Substitutions in a minibinder against a Brachyspira PEGA domain protein

A phenylalanine near the start of the target's chain marked one end of the binding site, where its side chain met both interface helices of the starting design. The target was a PEGA domain-containing protein from Brachyspira pilosicoli, possibly a single domain of it, and the design was an 82-residue minibinder. All structures and binding changes described here were computed, and none was measured at the bench.

Target sequence: MNFYNTLCNNNETQKVVDYVKARGTIYKLTINTTPENAEVVLNGIKQKQGYYKDKDVINYSVSAEGYTTKTGSVTMGAAEKTETITLEAVNKVK

Starting binder: SQPMLGMLALQILIATAVEEAEKVPEKYKKKAEKEILKVVNKAAREILKALEKGEATAKTLEKIVSNHVKQIEKIVKKYLNQ

Predicted starting complex, target first:
Amino acid sequence: MNFYNTLCNNNETQKVVDYVKARGTIYKLTINTTPENAEVVLNGIKQKQGYYKDKDVINYSVSAEGYTTKTGSVTMGAAEKTETITLEAVNKVK
Amino acid sequence: SQPMLGMLALQILIATAVEEAEKVPEKYKKKAEKEILKVVNKAAREILKALEKGEATAKTLEKIVSNHVKQIEKIVKKYLNQ
């Protein structure tokens, strides 16, 4: 497991998440990438996951060395969401 | 809202912790990560306490994050100095 996942899944971290969920309805957005080590920025924060309300719009930027950066947005619904973003290698496009 | 501010503060802290851990030489990375995890746990407890007391203002949360980022930076510096 990578360190990011360790911090996100840690018990003390999850207590905060649970507290916030109990006071409002939030839903987890997870971004899976190819390549797996790509950097993901969600609404200006470097993270591969975040918690948002229904109808929140999340702007993403996904980048990796040797790949064309991909940007876009996700609109949350009233459910957990997983988005898969695949980057195109600059040299492989030729 | 204070709950969403608390969530934002935690997400910023986690992102920073990962970024700082990447600076540590591979030889020490697992040891540094264990120390950084303890700091993140302490910050998460403080954020939760502030939320429970209705004191999770932007100013309070910014202070919590700043203090714990400084602690993470000290850990990284220790391992860069070997």

The binder's first helix lay against helical target residues, including Y4, L7, V16 and V20, and reached the target's loop and strand from I45 to K53. Its second helix ran from target F3 past E12 to Y19. Each variant was made from the best design so far, called the incumbent, and compared with it.

The substitution E52K was predicted to be neutral. In the second helix, glutamate and lysine both rested against target Y19, suggesting that this contact was indifferent to charge. Binder L48 gained a contact with target V16, while the backbone of binder L51 lost its hydrogen bond to target Y19. The starting design remained the incumbent.

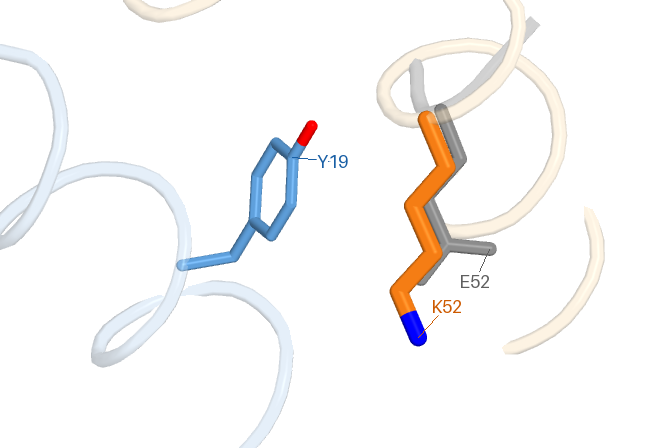
E52K beside target Y19, with the old side chain in gray, the new one in orange and the target in blue. Dashes in these pictures mark polar contacts in a single prediction; only those that persist from model to model count as bonds in the text.

Combining P3L with M4Q left predicted affinity about the same. At the start of the first helix, proline had touched only target V20, whereas leucine also reached Y19 and R23. Glutamine kept the methionine's contact with target K53 but lost the hydrophobic I26. A gain may have offset a loss, or neither may have mattered much, and the pair was not kept.

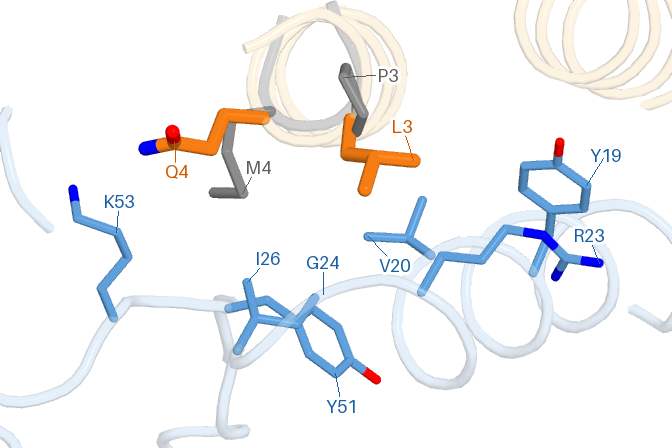
P3L and M4Q with target Y19, V20, R23, I26 and K53.

The calculation neither favored nor disfavored L10I with L48I. Isoleucine has the same atoms as leucine but branches nearer the backbone, which alters its reach. Binder position 10, in the first helix, kept target V16 and lost T13, while position 48, in the second, moved from target Y19 to K15 and V16. The contacts were rearranged to no apparent advantage, and both leucines stayed.

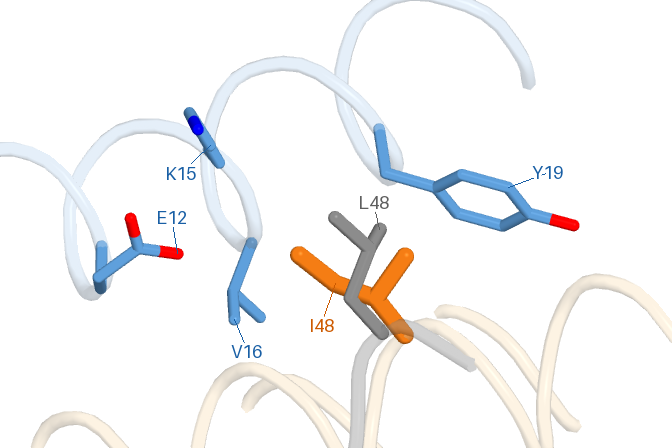
L48I among target E12, K15, V16 and Y19.

L8M was also predicted to be neutral. This first-helix leucine only grazed target I45, and the more flexible methionine found no lasting partner, so there was probably little at stake. Binder A15 lost its contact with target K46 without evident cost.

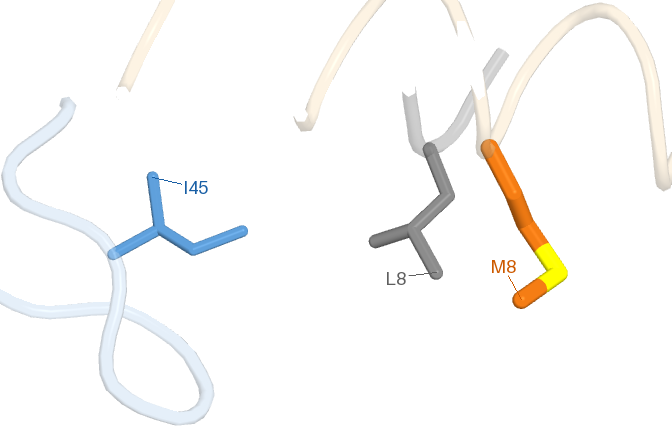
L8M near target I45.

With E33M, predicted affinity was essentially unchanged. Both side chains lay against target F3 from the second helix. Methionine is often a good partner for an aromatic ring, but the methylene groups of glutamate may already have supplied what this end of the site could use.

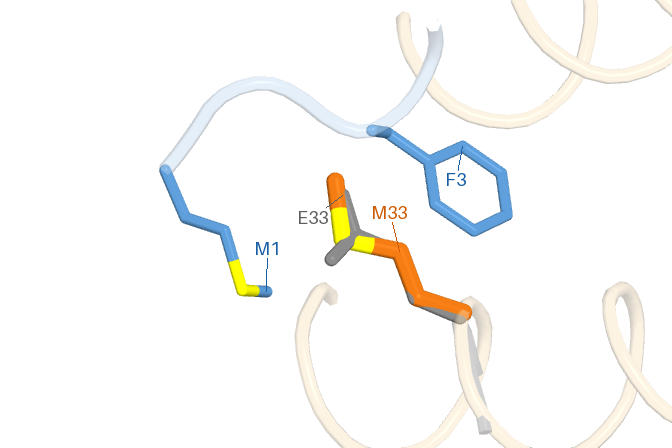
E33M with target M1 and F3.

A21E together with E33S made no appreciable difference to the calculation. These binder positions approached target F3 from different helices, and both still touched it after one grew and the other shrank. The ring appeared undemanding about the size and polarity of its neighbors.

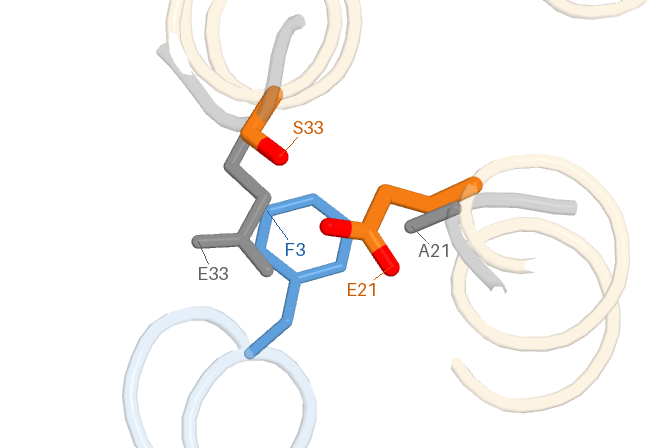
A21E and E33S around target F3.

Tried alone, L10I was predicted to be neutral. Leucine had sat against target T13 and V16, which isoleucine merely brushed. Elsewhere, binder I47 picked up target V16 and binder A15 lost target K46. The new contact may have compensated for the looser fit, and the starting design was still the incumbent.

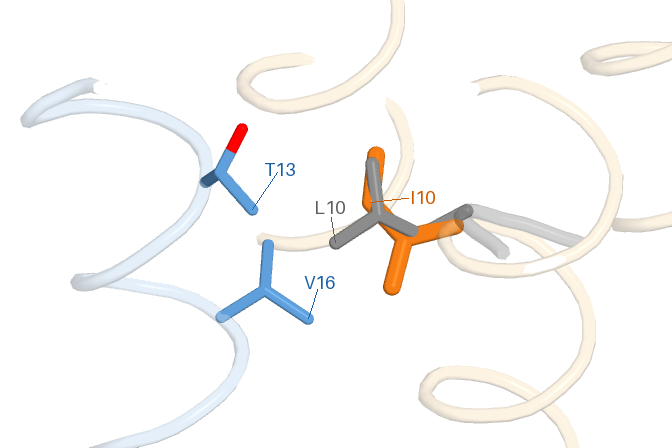
L10I facing target T13 and V16.

The pairing of P3L with A15S was favored by the calculation. Leucine again extended from target V20 to Y19 and R23. Further along the first helix, alanine had simply touched target K46, whereas serine formed a hydrogen bond to its backbone. A small hydroxyl group suits a loop, where backbone polar groups are often available.

Since P3L had been part of a neutral pair earlier, it is tempting to credit the serine. However, M4Q could have masked a benefit from the leucine, and neither P3L nor A15S was tried alone. Both were carried forward in the new incumbent.

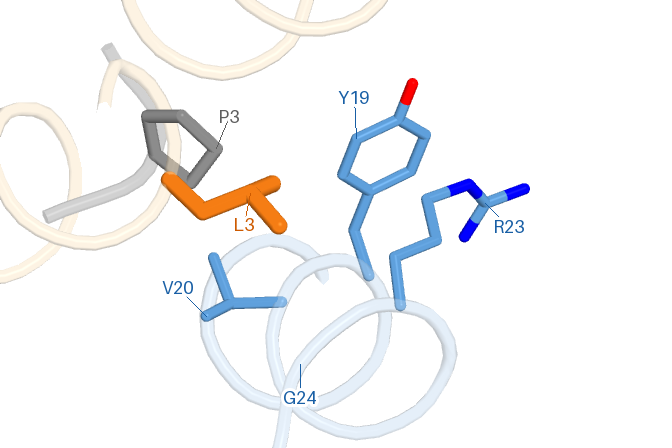
P3L with target Y19, V20, R23 and G24.

Predicted affinity was higher with A44L. The alanine, in the second helix, had reached only target E12, but leucine also met T13 and V16. The larger hydrophobic side chain probably filled space against the target helix that a methyl group left open. Binder L37 lost its contact with target L7, apparently an affordable price, and A44L joined the incumbent.

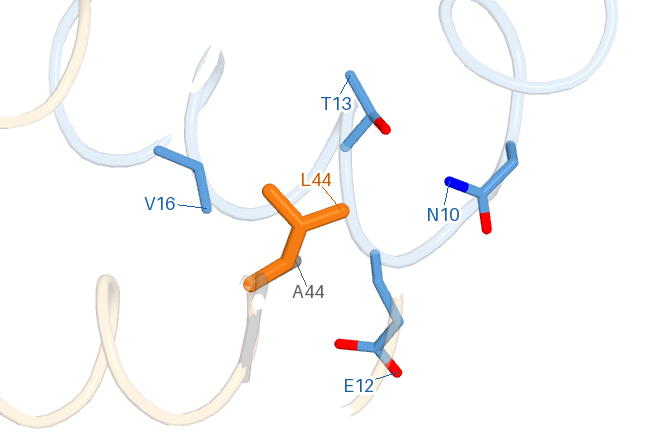
A44L with target N10, E12, T13 and V16.

I36F was predicted to be neutral. Placing a second-helix phenylalanine beside target F3 offered the possibility of an aromatic pair, but the new ring touched the same residue as isoleucine and found no further partner. Isoleucine was retained.

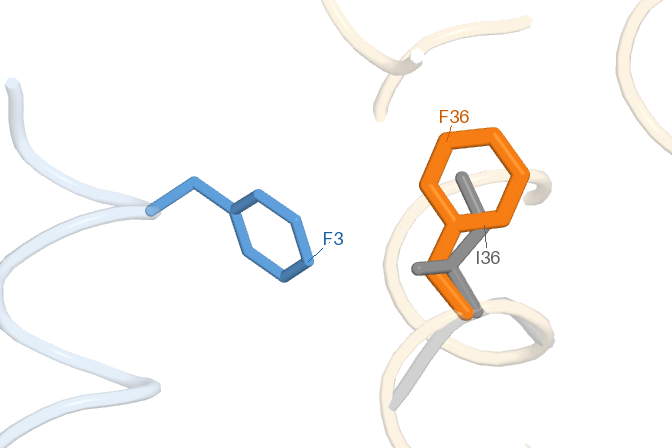
I36F next to target F3.

The calculation was indifferent to L8I. Like methionine before it, isoleucine gave up the leucine's glancing contact with target I45 and made no stable replacement. Together, the two variants suggested that binder position 8 lay outside the working interface.

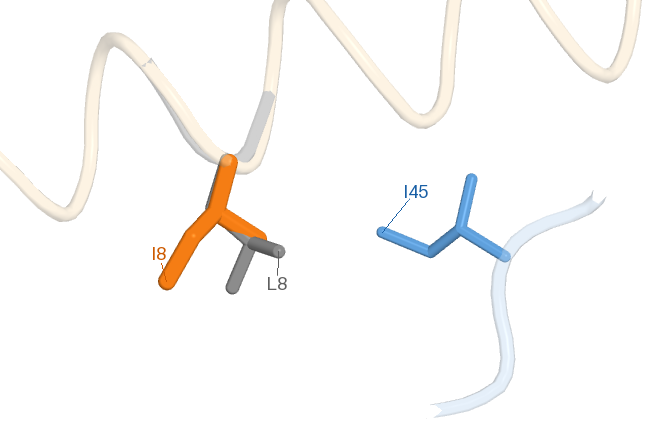
L8I near target I45.

A variant carrying N41H and L51M had about the same predicted affinity as the incumbent. In the second helix, histidine preserved the asparagine's hydrogen bond to target N10 and its contact with E12, while also leaning against N10. Methionine spread from target Y19 to V16 and V20, but the backbone hydrogen bond to Y19 disappeared. Touching more residues did not in itself improve the prediction, and neither substitution was adopted.

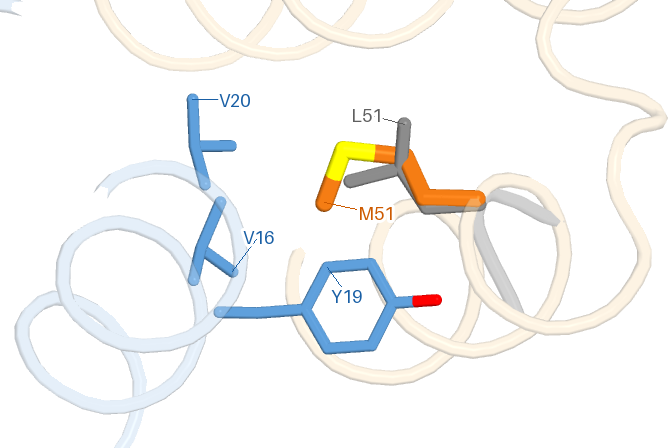
L51M with target V16, Y19 and V20.

A21R with E52K was likewise predicted to be neutral. Arginine kept the contact with target F3 and lysine kept that with target Y19, while binder L51 again lost its backbone hydrogen bond. Making the binder more positive at these two ends of the site seemed to matter little.

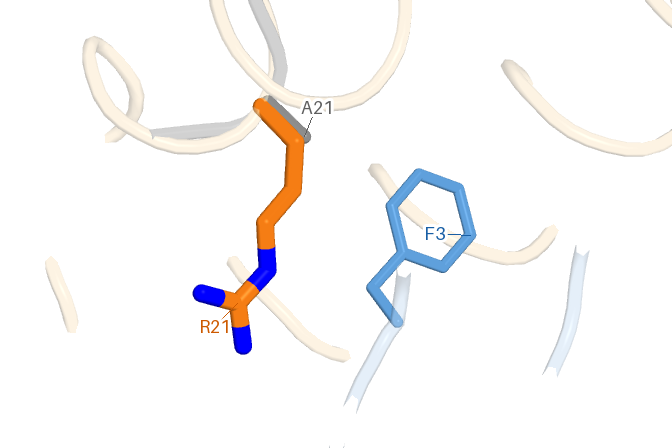
A21R beside target F3.

S15I combined with L44V was disfavored by the calculation. Isoleucine touched target K46 and Q47 but had no hydroxyl to maintain the serine's hydrogen bond. Nearby, binder Q11 lost both its contact with target Q47 and its hydrogen bond to the backbone of target Y51, and binder I12 parted from target I45. In the second helix, valine kept target E12 but fell short of T13 and V16.

A bulky, branched residue may have disturbed the fit along the target loop, and the shorter valine may have added to the loss. This variant could not separate the two effects. The incumbent kept S15 and L44.

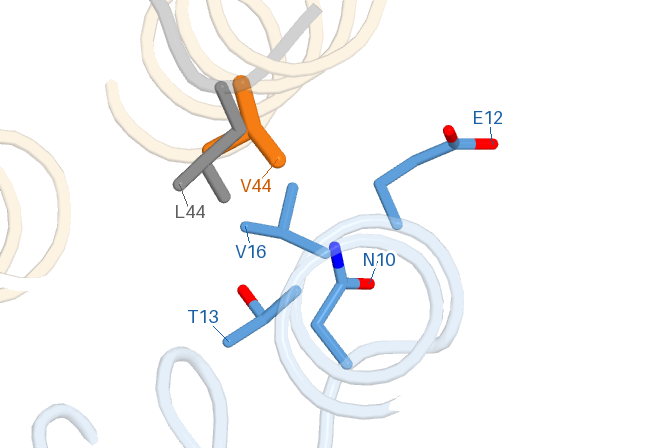
L44V with target N10, E12, T13 and V16.

Predicted affinity held steady with I36L. Leucine rested against target F3 just as isoleucine and phenylalanine had, so any of these hydrophobic side chains appeared adequate at binder position 36. The incumbent was unchanged.

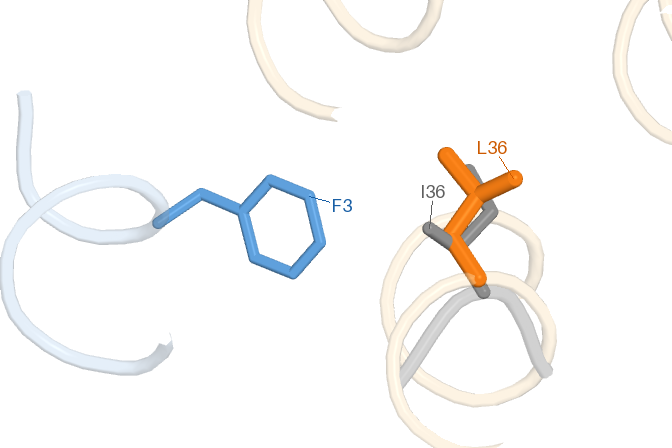
I36L next to target F3.

V18W was predicted to be strongly beneficial. Valine, in the first helix, had touched only target Y4. Tryptophan kept that contact and reached K46 and K48, spanning the helical and loop parts of the site. Its broad indole ring can lie against both an aromatic neighbor and the long aliphatic stems of lysines, which plausibly accounted for the large gain.

Binder I14 also gained a contact with target T13, and binder A17 with target L7, as though the helix had settled more snugly. V18W was carried into the incumbent.

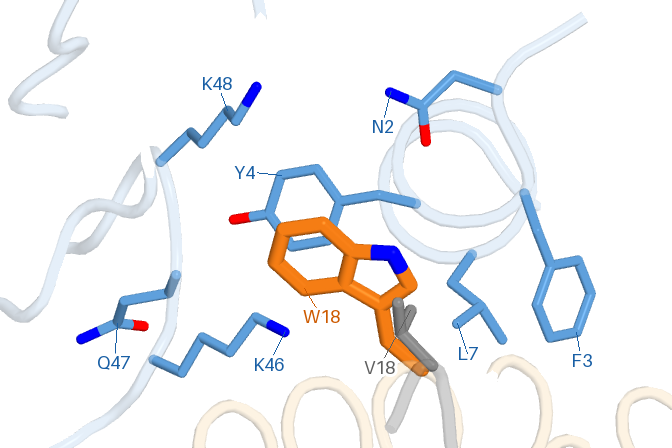
V18W among target residues including Y4, L7, K46, Q47 and K48.

L44V paired with L51M was predicted to be neutral. Valine again lost target T13 and V16, while methionine added V16 and kept Y19 without the backbone hydrogen bond. Binder Q11 lost its contact with target Q47, as did binder I14 with target T13. Neither substitution was kept.

This result made S15I the likelier cause of the earlier decline, though it did not prove it. It also showed that the leucine's reach at binder position 44 was not always essential. Methionine may have compensated at target V16, or binder W18 may have made the interface more forgiving.

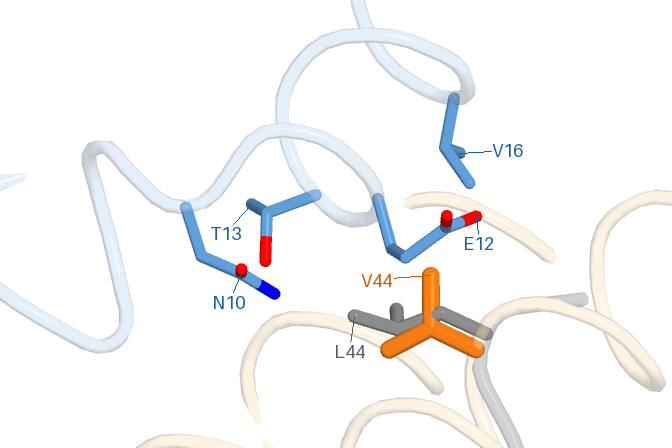
L44V facing target N10, E12, T13 and V16.

R45K left predicted affinity about where it was. The second-helix arginine had formed a salt bridge with target E12, and lysine stayed in contact without that bridge. Ion pairs near solvent often contribute little because water competes for both charges, which may have applied here. Arginine was retained.

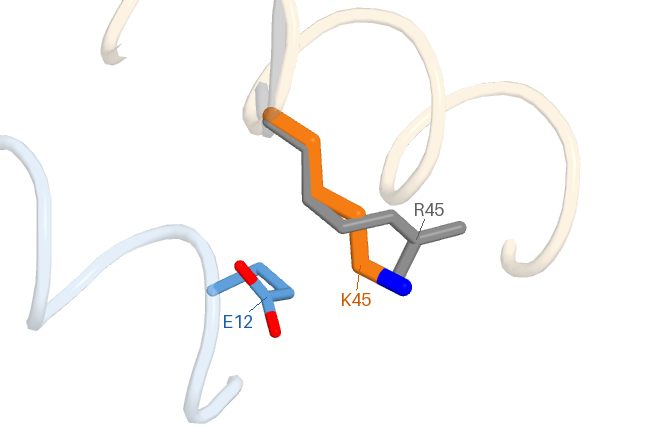
R45K beside target E12.

The best design overall carried P3L, A15S, V18W and A44L. Its predicted affinity was far higher than that of the starting design, and its interface was modelled with confidence.

Final binder: SQLMLGMLALQILISTAWEEAEKVPEKYKKKAEKEILKVVNKALREILKALEKGEATAKTLEKIVSNHVKQIEKIVKKYLNQ

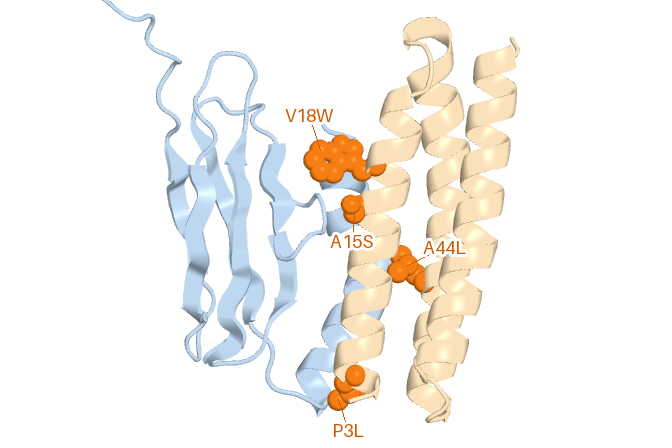
The whole final complex, with the target in pale blue, the binder in pale orange and the side chains that differ from the start as orange spheres.

Against this target, the predictions most clearly favored tryptophan at binder position 18, where a large aromatic side chain linked target Y4 to K46 and K48. They also favored leucine over alanine at position 44, facing target T13 and V16, although valine was tolerated alongside binder W18 and M51. Leucine at position 3, against target Y19, V20 and R23, and serine at position 15, bonded to the backbone of target K46, were favored as a pair. Binder M7 and I14 supplied hydrophobic contacts and Q11 a hydrogen bond to the target backbone, but none was substituted, so their importance remained an inference from the structure.

The combination to avoid was a bulky, branched residue at binder position 15 with a shortened one at 44, which came with lost hydrogen bonds along the target's loop and strand. Substitutions around target F3, at peripheral binder position 8, or at the charged binder positions 45 and 52 brought no predicted gain. Overall, the calculation preferred a binder that covered the target's helical surface with hydrophobic side chains, bridged across to the loop and kept small or polar partners for the backbone there.